# Fitting a nanobody to a strand edge and its flanking helices

An exposed β-strand edge poses a mixed chemical problem. Its backbone offers hydrogen bonds to a partner in the proper register, but that partner's side chains must also suit the surroundings, here helices bearing both hydrophobic and acidic residues. This site belongs to an autoinducer binding domain-containing protein from Pseudomonas, and the binder is a nanobody.

Target sequence: MINRTAADWQRLQDLPALLEQLPTLAAELAFPFYSFTYSSQNHQLSAGNLPPQGTQLVQAALDLRPDTRHYSNMPVMWSENAFQSAAGSWATAYALGLRYGWIQPLHDGSGRSSLTLLRPHVRLSITEHYEKAAWVMWLGERLHLAAAREAGLAEREHGPAFNPAQRNRCN

Starting nanobody: EVQLVESGGGLVQAGGSLRLSCAASGSIFKVLRVGWYRQAPGKQRVVVASIIKLEFFLYSNSVKGRFTISRDNAKNTVYLQMNSLKPEDTAVYYCWLRLNYLGPYWGQGTQVTVSS

Co-folded model of the target and the binder:
Amino acid sequence: MINRTAADWQRLQDLPALLEQLPTLAAELAFPFYSFTYSSQNHQLSAGNLPPQGTQLVQAALDLRPDTRHYSNMPVMWSENAFQSAAGSWATAYALGLRYGWIQPLHDGSGRSSLTLLRPHVRLSITEHYEKAAWVMWLGERLHLAAAREAGLAEREHGPAFNPAQRNRCN
Amino acid sequence: EVQLVESGGGLVQAGGSLRLSCAASGSIFKVLRVGWYRQAPGKQRVVVASIIKLEFFLYSNSVKGRFTISRDNAKNTVYLQMNSLKPEDTAVYYCWLRLNYLGPYWGQGTQVTVSS
């Protein structure tokens, strides 16, 4: 991450470039598992390498946040405490190798997203979290803005223009 | 130039399932965006689902959890698995793709009709 040039970072601003590099960036941060989700009023976007149960567990951890289910950009630390009274959810996460990391939420007028980074080994220290927090927030913001742009592009694409004269040609 | 041919549409009762296929005339492995749009009578064509690059999935909220887009690069084919179909899903479904700076390219469409 910190050894990348300004040109490398500029190249990572469009969604195809970000998606192509996302597994490498996650590995450079020392988290082989990653998940990104974005929701707007009309669309949902996702990317990642978690098993299907893993994406459900990320959402469960987000949903169990106290007083923050409306909107918060505060990181959600991945731990047994994130699952509280959701019996078995932590045990399932642990068995899948989804043990250490955090969820970085982001929301704005376009929608809500989260970037989750997880690994099976090596506990996450406070020092490591602070060292990496700005990079993860930056990456999450880039993915969020790119996802919002993609949702907008998809919403505006309609194919050939509707032409009322074509109704008169139907038989 | 890319040609897209859809198949798999038809008439189905509400709650039923259909699988749409879209065969492309060339490799879709490096395609930037590929997906499905639909057009109900008298309406504009709107997105249903798409894949951006290989692993970024977009779904309309109206179909999330019921429809699944997938691709088979060896067959140059994109699929839309449609489960729990509703009368509101009645439309012509179009396969769509964009190459980097080229396109969009559209198929001719396949009719899906969901009876109540």

All structures, and all verdicts on whether binding rises, falls or holds, are computed rather than measured. Numbering is sequential along each chain, with no antibody scheme, and residues belong to the binder unless assigned to the target. Each mutant is built on the running best, initially the starting nanobody.

## The CDR2 strand and neighbouring CDR1

Judged against the running best, Glu55Gln/Phe56Leu/Leu58Ile has a far looser predicted hold on the target. In the starting model, Phe56 lies among target Leu15, Leu19, Phe36 and Leu45, Leu58 rests against target Leu45 and Ala154, and Glu55 only grazes the strand. The mutant cannot be placed reliably, so its contacts are unknown, but reshaping two hydrophobic side chains together may spoil their fit.

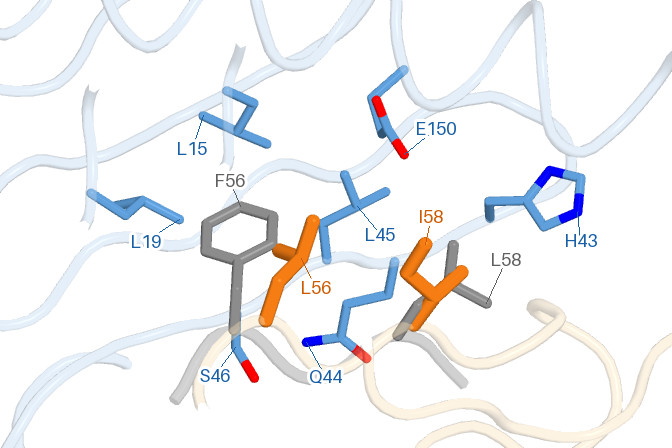
Phe56Leu and Leu58Ile near target Leu15, Leu19 and Leu45, with old side chains gray, new ones orange and target residues blue. These views use one predicted model apiece and draw its polar contacts as dashes; the discussion ignores those that don't recur across predictions.

If Leu32Tyr/Glu55Ser/Tyr59Gly is introduced, binding is expected to weaken sharply, and no convincing complex emerges. Leu32 normally meets target Pro16, while Tyr59 pairs backbone to backbone with target Gln44. Glycine can still make that hydrogen bond, but its flexibility may unsettle the strand.

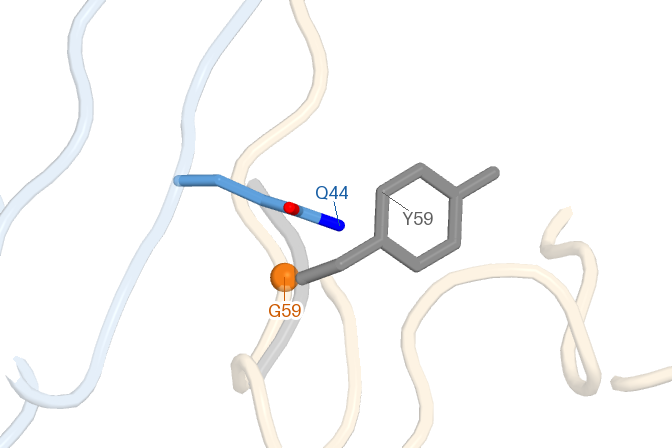
Tyr59Gly beside target Gln44.

Arg33Pro/Phe56Asn/Trp96Arg/Pro104Glu yields a much looser binder in the calculation, with no dependable placement. Proline cannot reproduce the salt bridge from Arg33 to target Glu150, and asparagine brings a polar amide to the hydrophobic patch. Either could be costly, though the two CDR3 replacements, at positions that merely brush target Glu157, cannot be cleared.

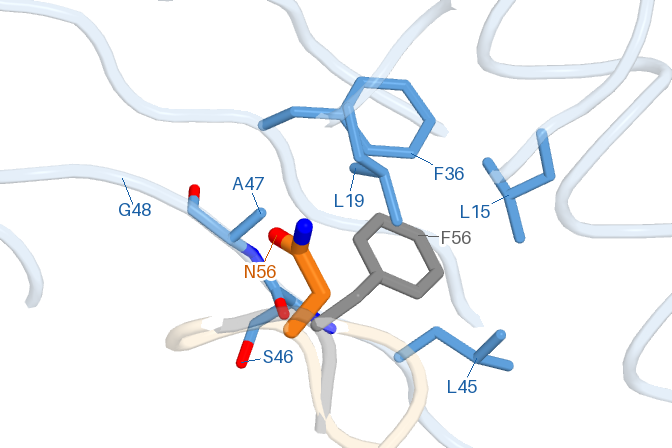
Phe56Asn, overlaid on the earlier pose, among target Leu15, Leu19, Phe36 and Leu45.

Leu32Met/Arg33Ile/Tyr59Thr is likely far looser than the running best, and its position on the target is unresolved. Threonine generally suits a strand, so the lost charge facing target Glu150 is a tempting explanation, although the tyrosine ring may matter too.

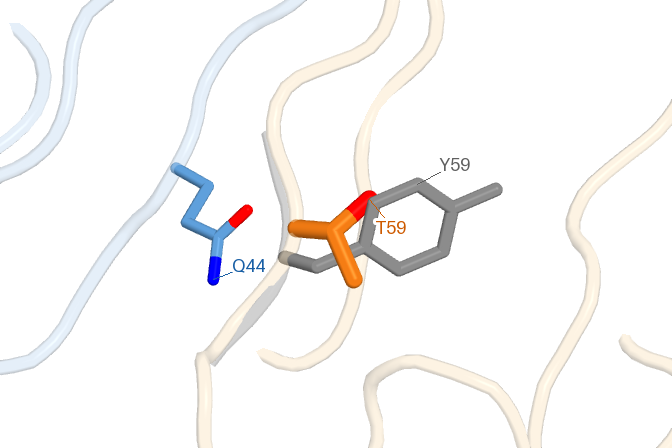
Tyr59Thr beside target Gln44.

The predicted affinity of Ile52Tyr/Lys53Phe/Phe56Met comes out far behind. All three original side chains converge on target Leu19. With no trustworthy new structure, I can only suggest that rings at 52 and 53 crowd this corner, or that flexible methionine fills it poorly.

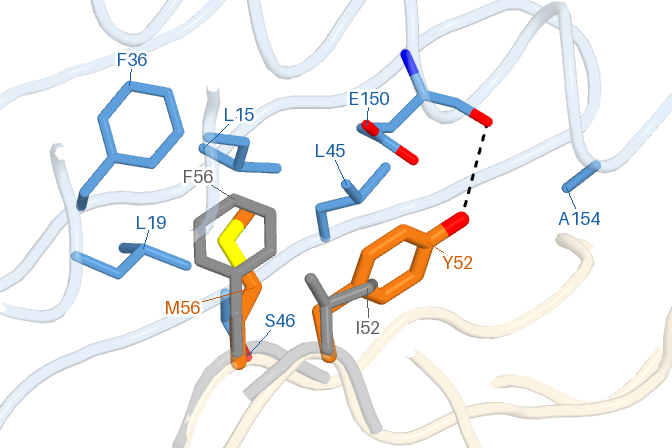
Phe56Met and Ile52Tyr near target Leu19, Phe36, Leu45 and Glu150.

Modelled engagement by Phe29Ser/Leu32Tyr/Phe56Leu/Phe57Leu wanes steeply, leaving no settled arrangement. Phe29 has no lasting target contact, and Phe57 bonds to target Ser46 through its backbone. Suspicion therefore falls more naturally on the added bulk near target Pro16 or the smaller side chain at 56.

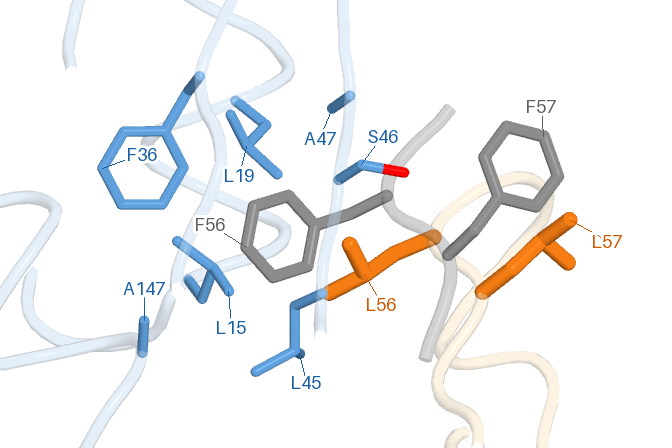
Phe56Leu and Phe57Leu near target Leu19, Phe36, Leu45 and Ser46.

The computed hold of Leu32Asn/Arg33Lys/Phe57Leu is neither firmer nor looser, so the starting design stays. Lys33 keeps the salt bridge to target Glu150, and Leu57 keeps the backbone bond to target Ser46. Asn32 lets go of target Pro16, suggesting that this contact is dispensable. Meanwhile, target Glu157 gains a hydrogen bond from binder Tyr37 and loses its packing against binder Trp106.

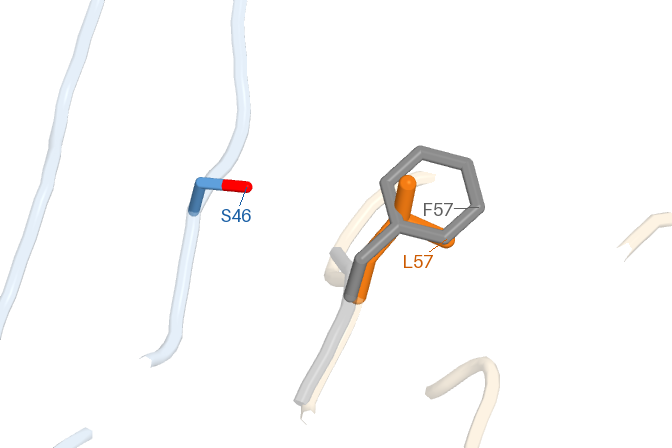
Phe57Leu beside target Ser46.

With Phe56Ser/Phe57Leu/Leu58Tyr/Pro104Thr, binding is predicted to weaken greatly, and the model finds no clear docking. Serine would leave the hydrophobic patch largely uncovered, while tyrosine may be too large for the space against target Leu45 and Ala154.

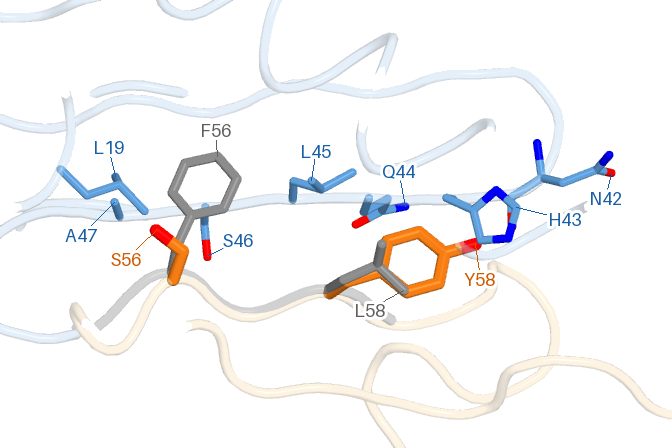
Phe56Ser and Leu58Tyr, overlaid on the earlier pose, near target Leu19, Gln44 and Leu45.

## The helix carrying target Leu19 and Glu20

Glu55Ile/Phe56Leu/Phe57Leu/Arg98Gln yields a tighter predicted binder and becomes the running best. Ile55 lightly touches target Leu19, Glu20 and Pro23. Leu56 covers less than phenylalanine did but retains target Leu19, Leu45 and Ser46, and Leu57 preserves the strand pairing. Gln98 gives up a salt bridge to target Glu157, while Lys53 gains one to target Glu20 and Asn61 adds a hydrogen bond to the backbone of target Gln44.

Removing a carboxylate near target Glu20 plausibly helps, though no replacement is isolated. Leucine at 56 is evidently acceptable in this company, so it cannot by itself account for the earlier losses.

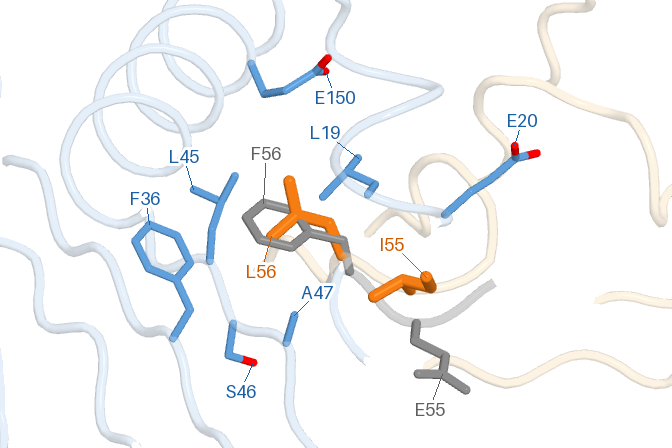
Phe56Leu and Glu55Ile near target Leu19, Glu20 and Leu45.

Leu32Phe/Lys53Arg/Leu57Val is likely looser than this new running best. Arg53 still lies against target Pro16 and Leu19 but loses the salt bridge to target Glu20, so conserving charge need not conserve geometry. Phe32 finds no steady partner, and Val57 keeps the backbone bond. Any of the three may contribute.

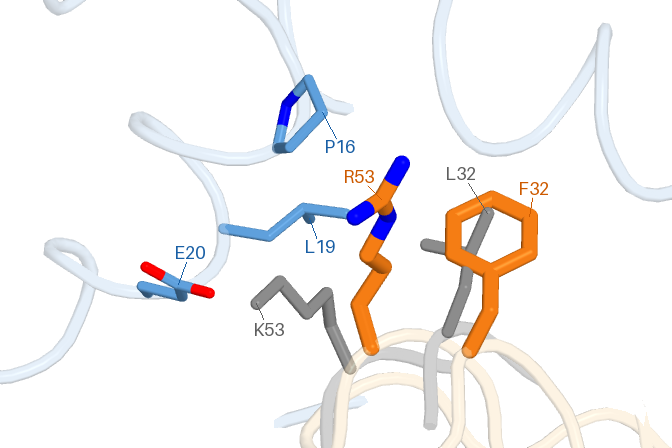
Lys53Arg and Leu32Phe near target Pro16, Leu19 and Glu20.

In computed affinity, Ile55Val/Tyr59His/Trp96Gln falls far behind. Locally little changes: Val55 remains a glancing contact, His59 still pairs with target Gln44, and Gln96 just reaches target Glu157. The whole nanobody shifts, however. Lys53 trades target Glu20 for target Asp14, Leu56 moves from target Leu45 to target Leu15, and Val47 leaves target Ala154. A new salt bridge from Arg33 to target Glu157 apparently does not compensate.

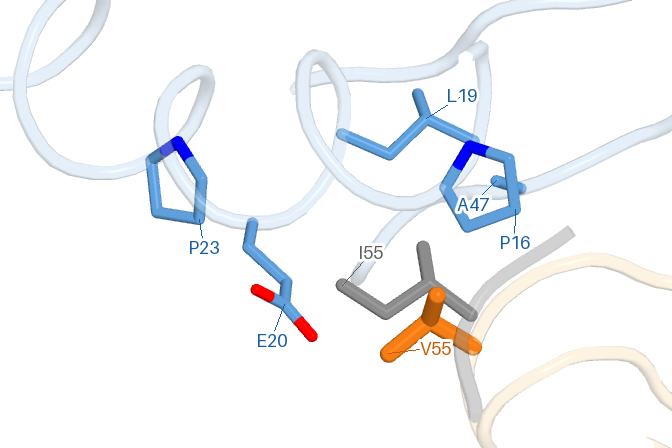
Ile55Val near target Leu19, Glu20 and Pro23.

## The hydrophobic patch and its acidic rim

Predicted engagement by Ile52Asn/Lys53Phe/Leu56His/Leu57Gln drops severely, and no reliable complex forms. Ile52 had rested against target Glu150, and Leu56 against target Leu19 and Leu45. Making both polar probably weakens that packing, and phenylalanine cannot maintain the salt bridge to target Glu20.

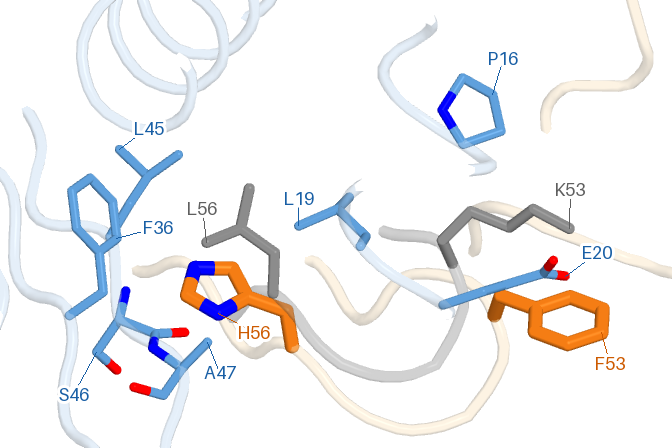
Leu56His and Lys53Phe, overlaid on the earlier pose, near target Leu19, Glu20 and Leu45.

Arg33Gly/Leu56Ala/Leu58Arg has a far looser modelled hold, with its orientation undetermined. Glycine removes the charge paired with target Glu150, alanine shortens the reach into the patch, and arginine puts a charge where Leu58 met target Leu45 and Ala154. Each is a plausible liability.

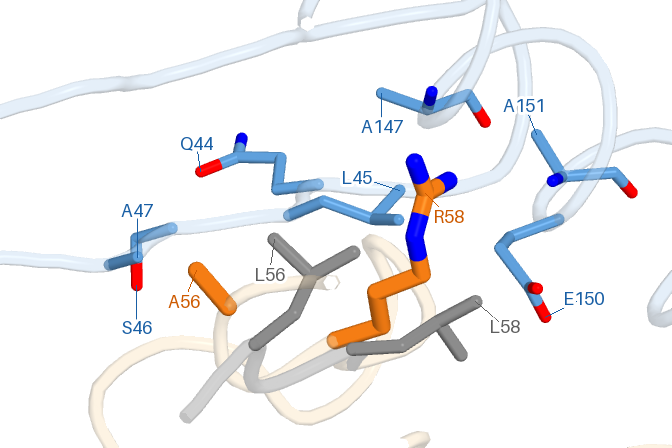
Leu58Arg and Leu56Ala, overlaid on the earlier pose, near target Leu45, Ala147 and Glu150.

If Ile55Lys/Leu56Gln/Leu57Phe/Leu58Ile is introduced, binding is expected to weaken drastically. There is no credible pose to inspect, but Phe57 already supported strand pairing in the starting design. The likelier culprits are glutamine facing the target leucines and β-branched isoleucine at 58.

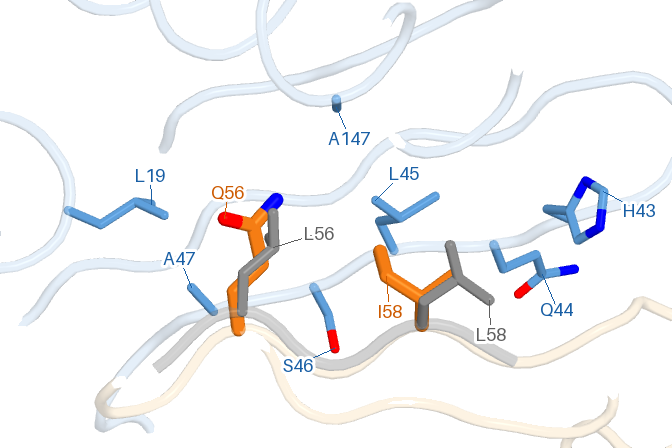
Leu58Ile and Leu56Gln, overlaid on the earlier pose, near target Leu19, Leu45 and Ser46.

Ile52His/Ile55Phe/Tyr59Asp gives a much looser predicted binder that cannot be positioned with confidence. Histidine may fit poorly where isoleucine lay against target Glu150, and aspartate, a poor strand former, may disturb the pairing with target Gln44.

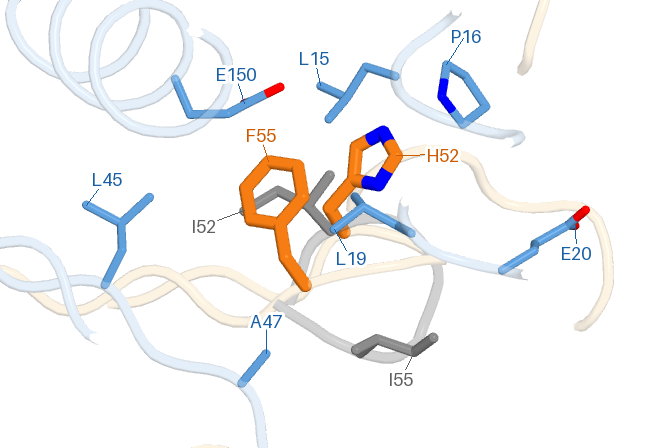
Ile55Phe and Ile52His, overlaid on the earlier pose, near target Leu19, Glu20 and Glu150.

Arg33Lys/Lys53Ser/Leu54Gly is likely tighter than the running best and takes its place. Lys33 maintains the salt bridge to target Glu150. Ser53 keeps contact with target Leu19 but gives up target Pro16 and Glu20, so the salt bridge there appears optional. Position 54 has no steady contact before or after. The contacts do not explain the gain; perhaps glycine relaxes the CDR2 turn.

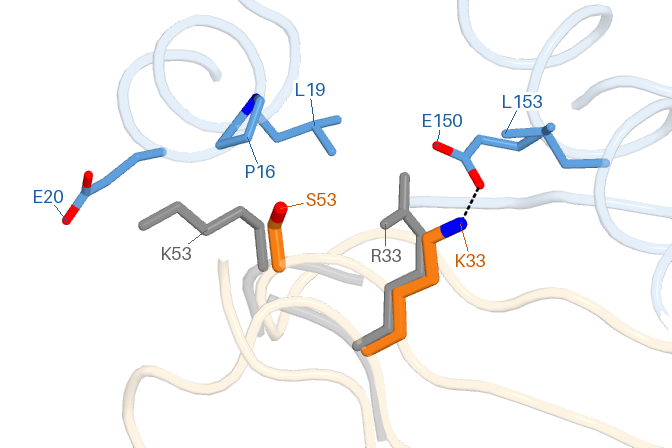
Lys53Ser and Arg33Lys near target Leu19, Glu20 and Glu150.

The computed affinity of Lys30Asn/Ile55Leu/Leu56Arg/Leu57Ile comes out far behind, with no well-defined complex. In the running best, Ile55 leans on target Leu19 and Leu56 nestles among target Leu19, Phe36 and Leu45. Burying arginine there is the most obvious cost, since the other replacements are conservative or lack a steady contact to lose.

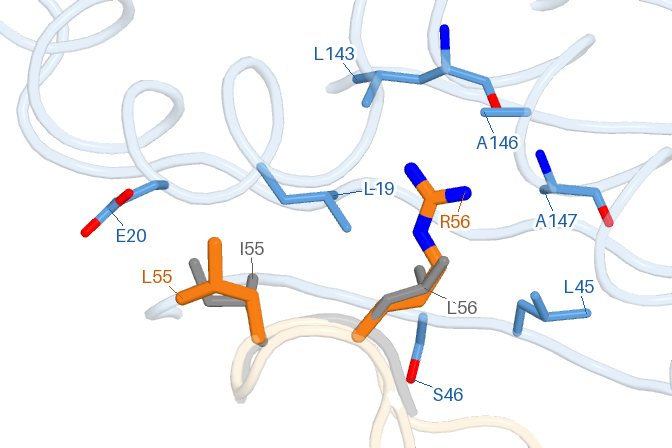
Leu56Arg and Ile55Leu, overlaid on the earlier pose, near target Leu19, Leu45 and Ala147.

## The periphery of CDR1 and CDR3

Modelled engagement by Phe29Ser/Lys30Asn/Pro104Glu persists essentially unchanged, and these replacements are not carried forward. None of the positions contacts the target steadily, before or after. In the framework, Arg45 gains packing against target Phe162 and loses its backbone hydrogen bond to target His158, while Tyr37 stops packing against target Glu157.

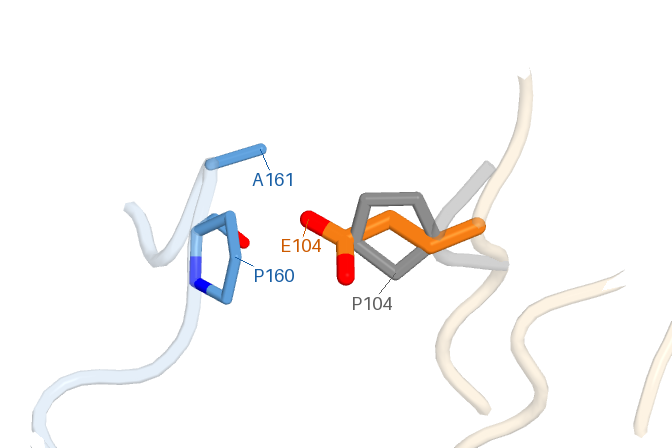
Pro104Glu near target Pro160 and Ala161.

## The whole interface

The overall best design carries Arg33Lys/Lys53Ser/Leu54Gly/Glu55Ile/Phe56Leu/Phe57Leu/Arg98Gln. It is predicted to bind far better than the start, and its interface is modelled with confidence.

Final nanobody: EVQLVESGGGLVQAGGSLRLSCAASGSIFKVLKVGWYRQAPGKQRVVVASIISGILLLYSNSVKGRFTISRDNAKNTVYLQMNSLKPEDTAVYYCWLQLNYLGPYWGQGTQVTVSS

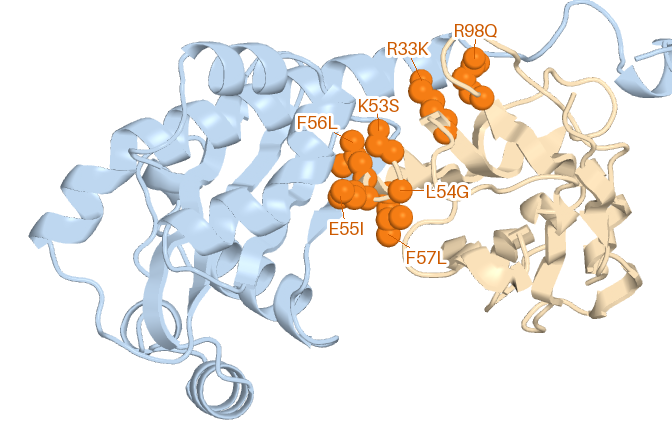
The whole final complex, with the target pale blue, the binder pale orange and side chains that differ from the start as orange spheres.

The predictions favor a binder that pairs the backbone of positions 57 and 59 with target Ser46 and Gln44. Position 57 accepts leucine or phenylalanine, whereas every mutant lacking Tyr59 fares badly. Framework residues, never varied here, extend the interface: Asn61 meets the target's Ser40 to His43 turn, Val47 meets target Ala154, and binder Gln44, Arg45, Tyr37 and Trp106 line the target's Glu157 to Pro160 loop.

Among side chains, the predictions favor leucine or phenylalanine at 56 for the hydrophobic patch, leucine at 58, isoleucine at 52, and lysine or arginine at 33 opposite target Glu150. The preferred turn has small residues at 53 and 54, followed by isoleucine against target Leu19. They disfavor polar, charged or very small residues at 56, loss of the positive charge at 33, and weak strand formers at 59. Because every mutant combines several replacements, each of these preferences remains an inference.